Designing an antibody Fv against acylphosphatase-2

An aspartate on a helix is the landmark of this site on acylphosphatase-2 from the melanogaster group of fruit flies. The starting antibody curls its second heavy-chain loop around it, while other loops reach neighbouring strands. Every structure here, and every gain, loss or tie, is a computational estimate rather than a measurement.

Target sequence: MGIPDIRLLVTLDFEVYGHVQGLNLTKDTRDRCTKAGITGWVKNSKQGTIVGKMQGPKEEVDKLIAWLSSEGSPGCQIDRCDVRNVGNLSRLDYKDFAIRF

Starting Fv: VH: DVQLQESGPSLVKPSQTLSLTCSVTGDPNLLAPVSWIRKFPGNRLEYMGYVLPLLIERYNPSLKSRISITRDTSKNQYYLDLNSVTTEDTATYYCANFKLQYWGQGTLVTVSA VL: DIVLTQSPATLSVTPGNSVSLSCRASQSIKKNLHWYQQKSHESPRLLIKYADELESGIPSRFRGRGRGTRFRLSINSVETEDFGMYFCQQTKNGRFTFGGGTKLEIK

In silico complex, binder last:
Amino acid sequence: MGIPDIRLLVTLDFEVYGHVQGLNLTKDTRDRCTKAGITGWVKNSKQGTIVGKMQGPKEEVDKLIAWLSSEGSPGCQIDRCDVRNVGNLSRLDYKDFAIRF
Amino acid sequence: DVQLQESGPSLVKPSQTLSLTCSVTGDPNLLAPVSWIRKFPGNRLEYMGYVLPLLIERYNPSLKSRISITRDTSKNQYYLDLNSVTTEDTATYYCANFKLQYWGQGTLVTVSA
Amino acid sequence: DIVLTQSPATLSVTPGNSVSLSCRASQSIKKNLHWYQQKSHESPRLLIKYADELESGIPSRFRGRGRGTRFRLSINSVETEDFGMYFCQQTKNGRFTFGGGTKLEIK
């Protein structure tokens, strides 16, 4: 008999490179994260990237990273999505997912 | 800079499992999706599949019944297993990042009796 | 599956001349087409992303163009280091496929 599957909460930092600003990527990221129960924040950086933090169920966070790594919002041309500082959480540090400025 | 390197046996017998390792070095805090690609004799390339940083994987449908791509985060290594190989699986195997910007050096695997 | 057809299979050229390589997709992939170079005993190297964006560090003599189903890679004034295999690759819908390649060789 195996150990029951226990959903884990994860945290990570991300940065999306490419032609990614001015195309509603921050809004679409917020909307997707909100629907998936992912909390954190996203913003446009001065370097022309999209940066942020995601916290949530492991599978949902991984799906968000897959989308940011491949498609993004309409019109985006993604070069890569860097993921850093991955860790496990016992509880979420944010109550929602917000766009920062 | 992130660097990738493939390792594993160069000769595998038919019906056995081909097992390869992709070692990732460079930024220890960076976790990037890893892809596997192979190049057949005759210079045909085939995308095999990928694994995401949190272990969701996707495979080329032609390989889905035989392939497994996994990861050991404690060693920063990614693994390719291909079951039930035949001589048609003889190829140079590469690991790369998800968008194929940077590639390992490749490792030739020959499947022969 | 989206099939990429590259032509010609082999292209012979004298250094200093210019060449153009073709890649056709079996259905529209918009601009999700990328070009790779592979020299003997080396790994593939990304040259052009999203049909026409030059990858960092790639010489400006390489140029991509196209959208939809027809794409071309041009090399202006071919240099001796340019000989080798060239592959197109598509990434539409996360289903990655490669063309059969074009060998660029010295005439």
């Amino acid at each position: 008999m195996g150990i029951p599957d226990i959903r884990l909460l994860v945290t990570l930092d991300f940065e999306v490179y490419g032609h990614v600003q001015g195309l509603n990527l921050t809004k679409d990221t917020r909307d997707r994260c909100t629907k998936a129960g992912i909390t954190g924040w996203v913003k446009n950086s001065k370097q022309g990237t999209i940066v942020g933090k995601m916290q949530g169920p492991k599978e949902e966070v991984d799906k968000l990273i897959a989308w940011l790594s491949s498609e993004g919002s309409p019109g985006c041309q993604i070069d890569r999505c860097d993921v850093r500082n991955v860790g496990n959480l016992s509880r979420l540090d944010y109550k929602d997912f917000a766009i920062r400025f | 800079d992130v660097q990738l390197q493939e390792s594993g046996p160069s000769l595998v017998k038919p019906s056995q499992t081909l097992s390869l390792t992709c070692s990732v070095t460079g930024d220890p805090n960076l976790l990037a999706p890893v892809s596997w690609i192979r190049k057949f004799p005759g210079n045909r390339l085939e995308y095999m599949g990928y694994v995401l940083p949190l272990l969701i994987e996707r495979y080329n449908p032609s390989l889905k019944s035989r392939i497994s791509i996994t990861r050991d985060t404690s060693k920063n290594q990614y693994y390719l297993d291909l079951n039930s190989v035949t001589t048609e699986d003889t190829a140079t195997y590469y690991c790369a990042n998800f968008k194929l910007q940077y590639w390992g050096q490749g490792t030739l695997v020959t499947v022969s009796a | 599956d989206i099939v990429l057809t590259q032509s010609p299979a082999t292209l012979s050229v004298t250094p200093g001349n210019s060449v153009s390589l073709s890649c056709r997709a079996s259905q529209s992939i918009k601009k999700n087409l990328h070009w790779y170079q592979q020299k003997s005993h080396e790994s593939p190297r990304l040259l052009i992303k999203y049909a026409d964006e030059l990858e960092s560090g790639i010489p400006s003599r390489f140029r991509g163009r196209g959208r939809g189903t027809r794409f071309r890679l041009s090399i202006n004034s071919v240099e001796t280091e340019d000989f080798g295999m060239y592959f197109c690759q598509q990434t539409k819908n996360g289903r990655f496929t490669f063309g059969g390649g074009t060998k660029l060789e010295i005439k």

Numbering runs sequentially along each chain, making that target aspartate Asp62. Each variant is built on the best design so far, the incumbent, and compared with it.

We begin with heavy-chain N29Q + L54K. Asn29 only grazes the target's Val83, Arg84 and Asn85, while Leu54 rests against its Lys58, Val61 and Asp62. The predicted binding outlook is strongly negative, so the incumbent stays. No reliable pose emerges; a lysine forced between target Val61 and the like-charged Lys58 is a plausible culprit.

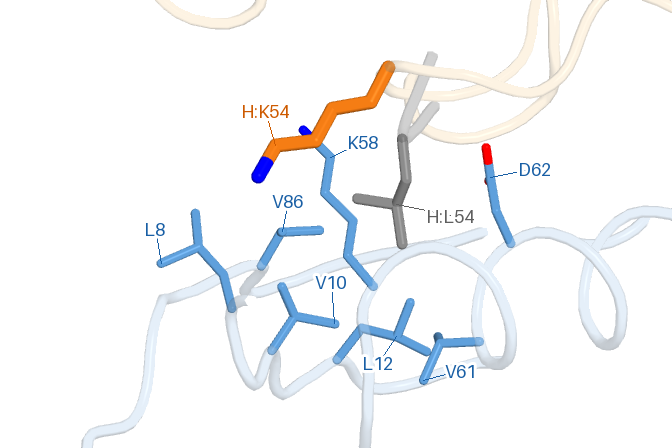
Heavy-chain L54K, laid onto the earlier pose near target Lys58, Val61 and Asp62, with the old side chain gray, the new orange and target residues blue. Here and below, any dashes link polar atoms that lie close in one sampled model; a bond that most other predictions lack is treated as absent in the text.

Heavy-chain L30F + L52R replaces leucines lying against the target's Asp82 and Arg84, and its Asp62 and Ala66, respectively. Carrying both, the binder is predicted to be severely impaired, and the pair is dropped. The model cannot place it confidently. Either larger side chain may crowd the interface.

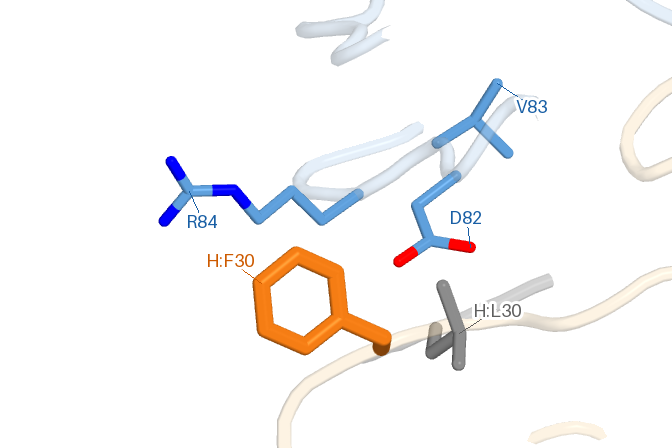
Heavy-chain L30F beside target Asp82, Val83 and Arg84.

Heavy-chain A32R + E57A alters two residues with no steady hold on the target. Following these changes, the binder is expected to bind more strongly, and both are kept. Arg32 forms a salt bridge with target Asp82 and lies against the like-charged Arg80, while Ala57 makes no lasting contact. The bridge probably outweighs the repulsion, though its effect is not isolated.

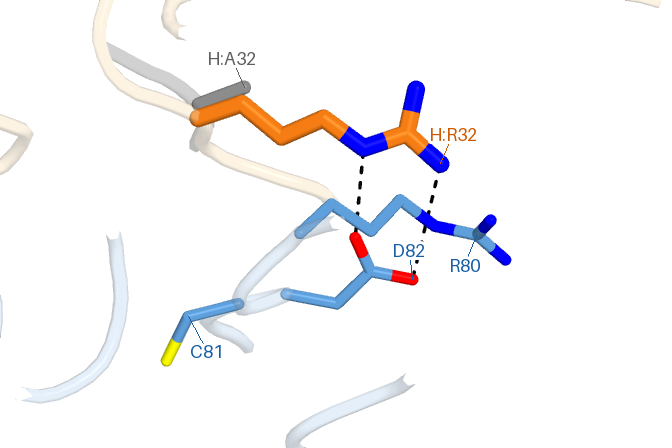
Heavy-chain A32R with target Arg80, Cys81 and Asp82.

Next comes heavy-chain L30K + K99T with light-chain Y50L. Leu30 covers target Asp82 and Arg84, Lys99 hydrogen-bonds to the target's Ser70 backbone, and Tyr50 leans on its Gln77 and Ile78, bonding to the latter's backbone. My read is a probable large loss in predicted affinity, so nothing is kept. Without a trustworthy pose, the loss of those hydrogen bonds is only a possible explanation.

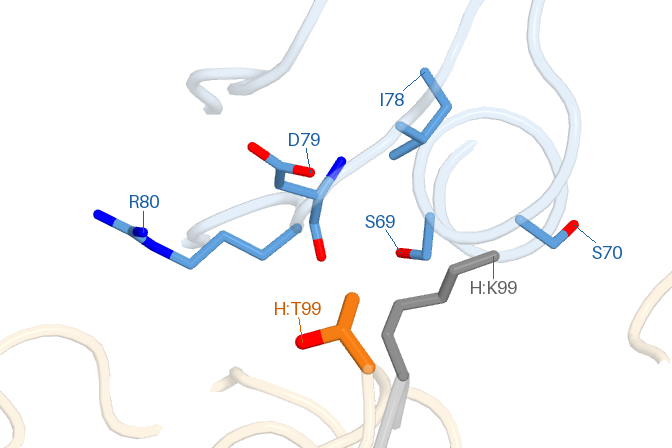
Heavy-chain K99T, laid onto the earlier pose near target Ser70 and Ile78.

Heavy-chain L55G removes a side chain that by now only brushes target Asp62. Modelling suggests better binding, and the change is carried forward. Gly55 touches Asp62 just as lightly; elsewhere, light-chain Glu53 gains a hydrogen bond to target His19 and heavy-chain Leu31 leaves target Val86. These contacts do not clearly explain the gain, but glycine's flexibility may ease the turn around the aspartate.

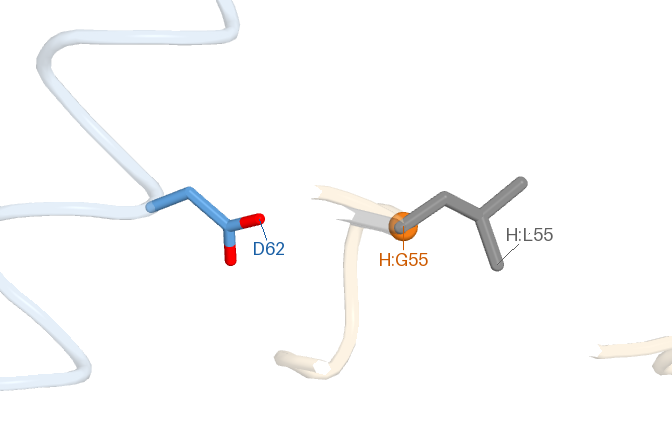
Heavy-chain L55G next to target Asp62.

In heavy-chain L30F + P53T, the leucine sits on target Asp82 and Arg84, and the proline on target Ile65 and Val83. The computed outlook is strongly negative, and the incumbent holds. Phe30 retains the leucine's partners. Thr53 adds a backbone hydrogen bond to Asp62 but loses Ile65, so proline's rigid, nonpolar ring may matter more than another bond.

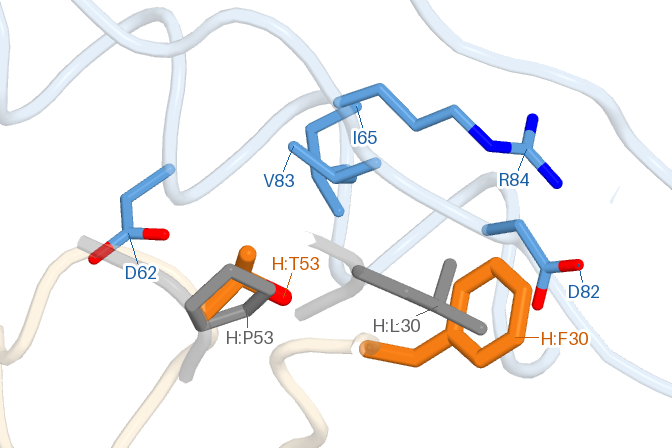
Heavy-chain P53T + L30F with target Asp62, Ile65, Asp82, Val83 and Arg84.

Heavy-chain L52I comes with light-chain Y50L. Leu52 touches target Asp62 and Ala66, and Tyr50 holds target Gln77 and Ile78. With this pair, predicted binding is badly impaired, and neither survives. Ile52 keeps the same partners, but nearby Pro53 and Ile56 lose target Ile65 and Glu59, respectively. Leu50 reaches only Gln77, lacking the hydroxyl that presumably bonded to Ile78. Either disturbance could be responsible.

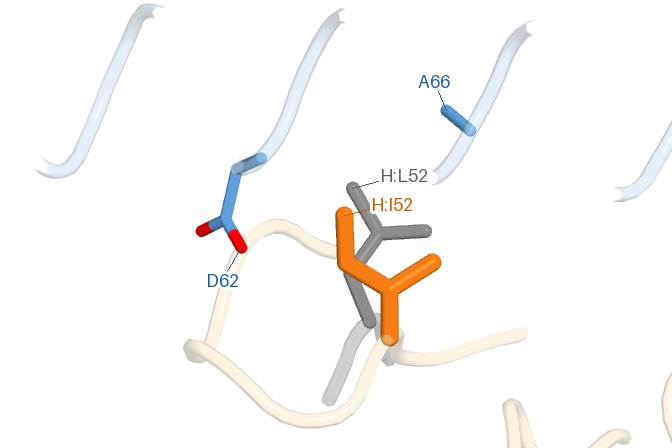
Heavy-chain L52I against target Asp62 and Ala66.

Heavy-chain L31R is paired with light-chain E55V. Leu31 bonds backbone to backbone with target Val83, while Glu55 has no steady partner. The binder is now predicted to bind more strongly and becomes the incumbent. Arg31 preserves the bond and restores contact with target Val86, and heavy-chain Lys99 settles against target Ser70. Arginine's long hydrocarbon stem may help, although Val55, still out of contact, could contribute indirectly.

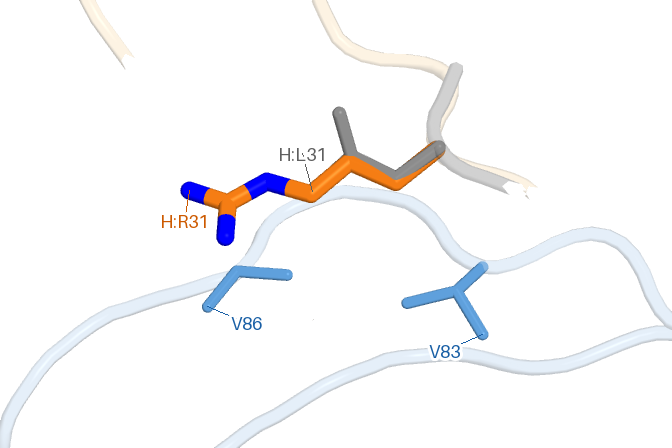
Heavy-chain L31R with target Val83 and Val86.

Heavy-chain L30F returns with light-chain E53D. Leu30 still covers target Asp82 and Arg84, and Glu53 bonds to target His19. I read this as a probable drop in computed affinity, and it is set aside. Phe30 loses steady contact, the shorter Asp53 merely skims His19, and heavy-chain Asp27 loses its salt bridge to Arg84. Phenylalanine may fit position 30 poorly, though it has always had a companion change.

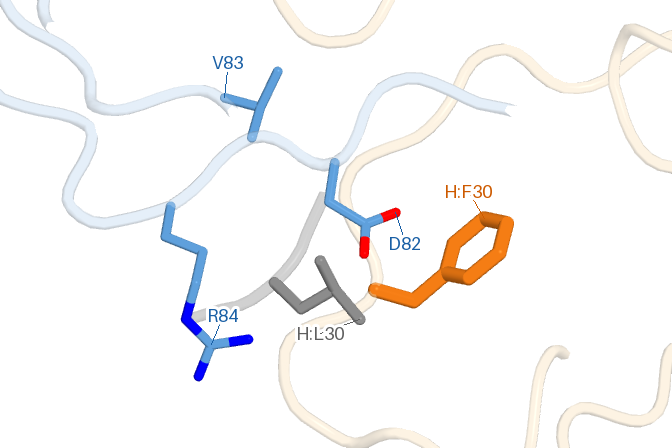
Heavy-chain L30F near target Asp82, Val83 and Arg84.

Heavy-chain L54Y changes a leucine now nestled among the target's Leu12, Lys58, Val61, Asp62 and Val86. The calculation suggests far poorer binding, so leucine stays. No dependable pose is found. This change stands alone, so the loss belongs to position 54, where a largely nonpolar pocket seems too tight for tyrosine.

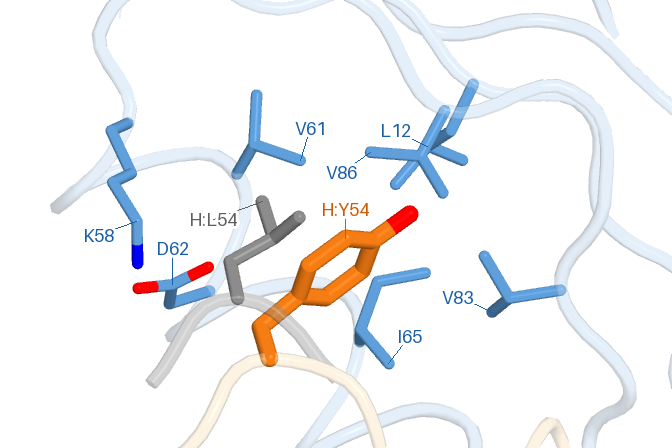
Heavy-chain L54Y among target Leu12, Lys58, Val61, Asp62 and Val86.

Heavy-chain I56L + F98L follows. Ile56 contacts target Glu59 and Asp62, bonding to the latter through its backbone, and Phe98 lies over target Ser69 and Ser70. The predicted outlook is positive, and both changes are adopted. Leu56 keeps only Asp62 and Leu98 only Ser69, but heavy-chain Asn29 gains a bond to target Asn85 and Lys99 reaches target Ile78. Perhaps the new shapes let neighbouring residues seat better.

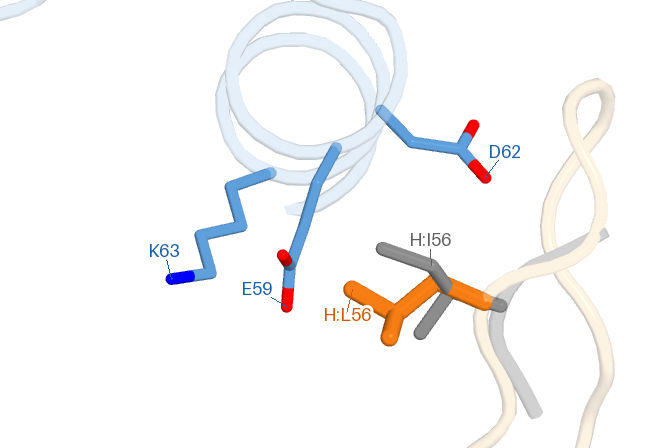
Heavy-chain I56L beside target Glu59, Asp62 and Lys63.

Heavy-chain N29V + Q101S replaces the asparagine bonded to target Asn85 and a glutamine that scarcely meets target Asp79. Carrying these, the binder is modelled as impaired, and the incumbent remains. Val29 only skirts the target, and Ser101 has no steady contact. Valine's side chain cannot hydrogen-bond, which may account for some of the loss.

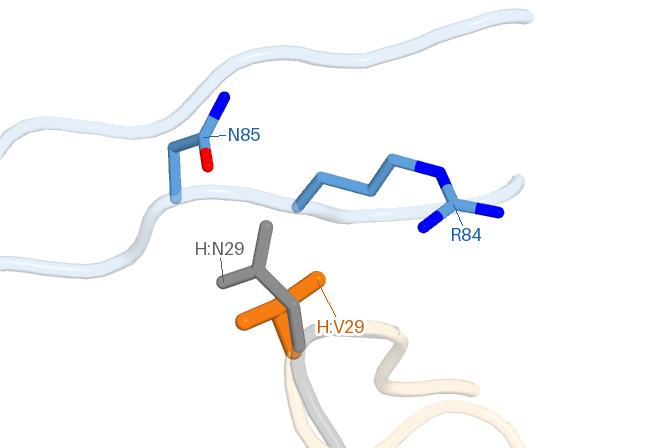
Heavy-chain N29V near target Arg84 and Asn85.

Light-chain K30G + N32K + N93G alters residues with no lasting target contact. Afterwards the binder is expected to bind about as strongly as before, and the changes are not retained. Lys32 just brushes target Glu71 and the glycines engage nothing, so these positions probably lie too far out to matter much.

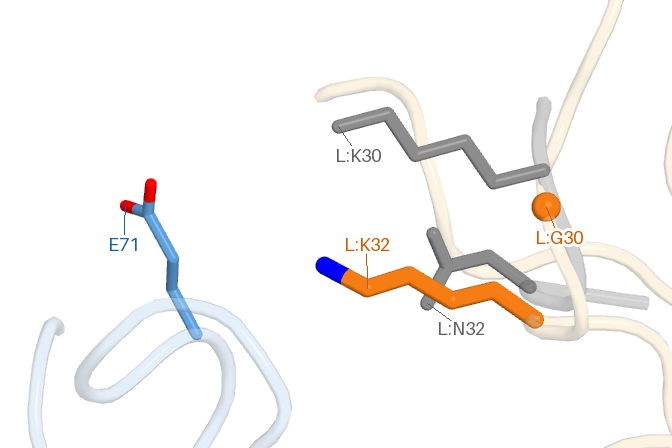
Light-chain N32K + K30G with target Glu71.

Heavy-chain P33E accompanies light-chain Y50F. Pro33 lightly touches target Ser69 and Cys81, while Tyr50 contacts target Gln77 and bonds to the Ile78 backbone. My reading is a likely decline in predicted affinity, so both are discarded. Glu33 bonds to Ser69, but Phe50 loses the Ile78 bond, as leucine did. The hydroxyl looks useful, though replacing the proline may also unsettle its loop.

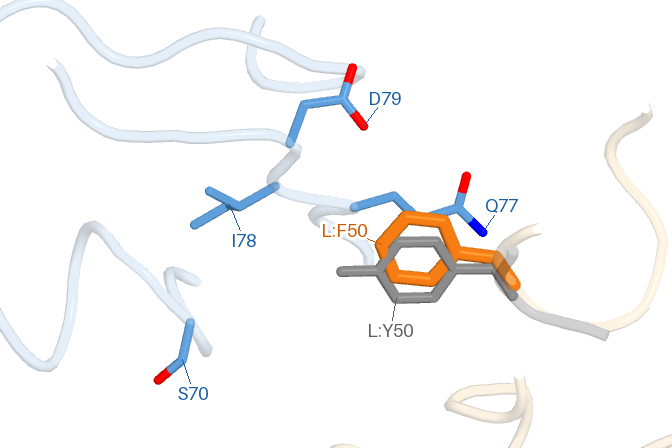
Light-chain Y50F with target Ser70, Gln77, Ile78 and Asp79.

Heavy-chain L30Q + L54A replaces the leucine on target Asp82 and Arg84 and the one in the pocket. The model suggests much poorer binding, leaving the incumbent in place. Gln30 adds a hydrogen bond to Asp82, and Ala54 a backbone bond to target Lys58, but alanine no longer reaches target Leu12, Val61 or Val86. New polar bonds apparently cannot repay an emptied pocket.

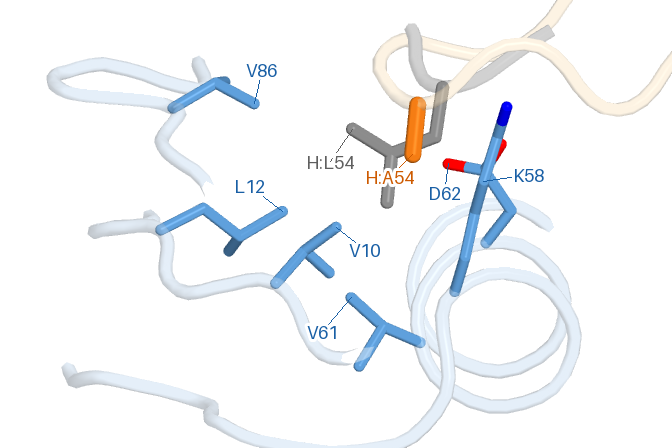
Heavy-chain L54A with target Leu12, Lys58, Val61, Asp62 and Val86.

In heavy-chain L30I + V34W + R58Y, only Leu30 has steady partners, target Asp82 and Arg84. The computed outlook is positive, and this variant becomes the incumbent. Ile30 keeps those partners, while Trp34 and Tyr58 make no lasting contact. Heavy-chain Asn29 even loses its bonds to target Asn85, so those are apparently dispensable. The contacts leave this gain unexplained.

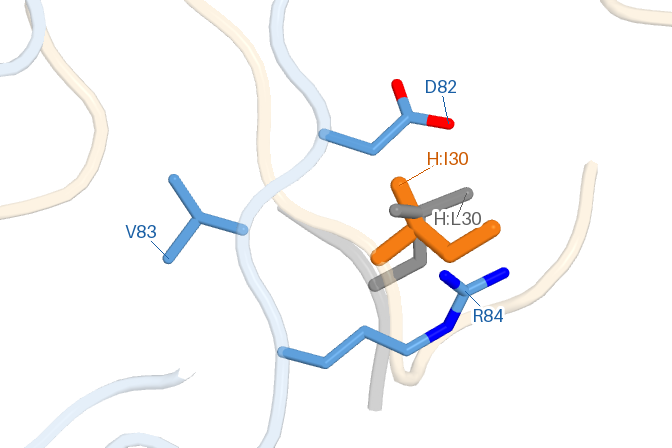
Heavy-chain L30I against target Asp82, Val83 and Arg84.

Heavy-chain L54E + K99E changes the pocket leucine and the lysine holding target Ser70 and Ile78. Carrying both, the binder is predicted to be greatly impaired, and they are rejected. No convincing pose results. Burying a carboxylate beside target Asp62 is probably costly, and glutamate cannot donate lysine's hydrogen bond.

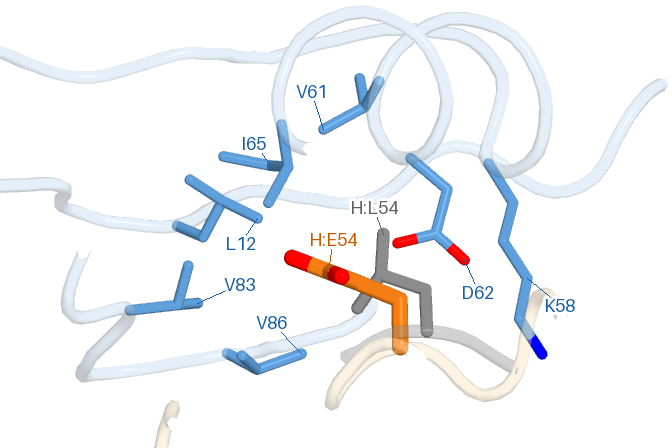
Heavy-chain L54E, laid onto the earlier pose among target Leu12, Val61, Asp62 and Val86.

The overall best design carries heavy-chain L30I + L31R + A32R + V34W + L55G + I56L + E57A + R58Y + F98L and light-chain E55V. It is predicted to bind far better than the start, with a confidently modelled interface.

Final Fv: VH: DVQLQESGPSLVKPSQTLSLTCSVTGDPNIRRPWSWIRKFPGNRLEYMGYVLPLGLAYYNPSLKSRISITRDTSKNQYYLDLNSVTTEDTATYYCANLKLQYWGQGTLVTVSA VL: DIVLTQSPATLSVTPGNSVSLSCRASQSIKKNLHWYQQKSHESPRLLIKYADELVSGIPSRFRGRGRGTRFRLSINSVETEDFGMYFCQQTKNGRFTFGGGTKLEIK

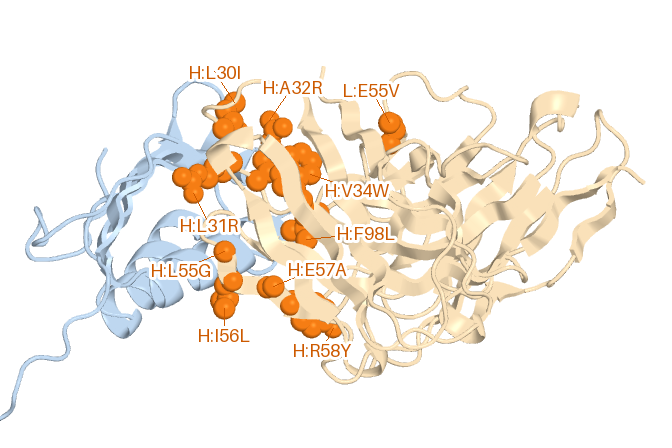
The final complex, with the target pale blue, the binder pale orange and side chains that differ from the start as orange spheres.

The predictions favor a heavy-chain loop that offers backbone hydrogen bonds to target Asp62 from positions 54 to 56, with glycine at 55. Heavy-chain Leu54 fills the pocket by target Leu12, Val61 and Val86, while Leu52 and Pro53 cover the adjoining helix. Along the target's strand, they favor a medium aliphatic side chain at heavy-chain 30, a backbone bond from Arg31 to target Val83, and Arg32 paired with target Asp82. Heavy-chain Lys99 and light-chain Tyr50 supply donors for the target's Ser70 and Ile78 backbones, and light-chain Lys49 pairs with target Asp79.

They argue against charged, aromatic or tiny side chains at heavy-chain 54. More tentatively, since these changes never came alone, they disfavor aromatic or polar residues at heavy-chain 30, replacing heavy-chain Lys99, and removing the hydroxyl of light-chain Tyr50.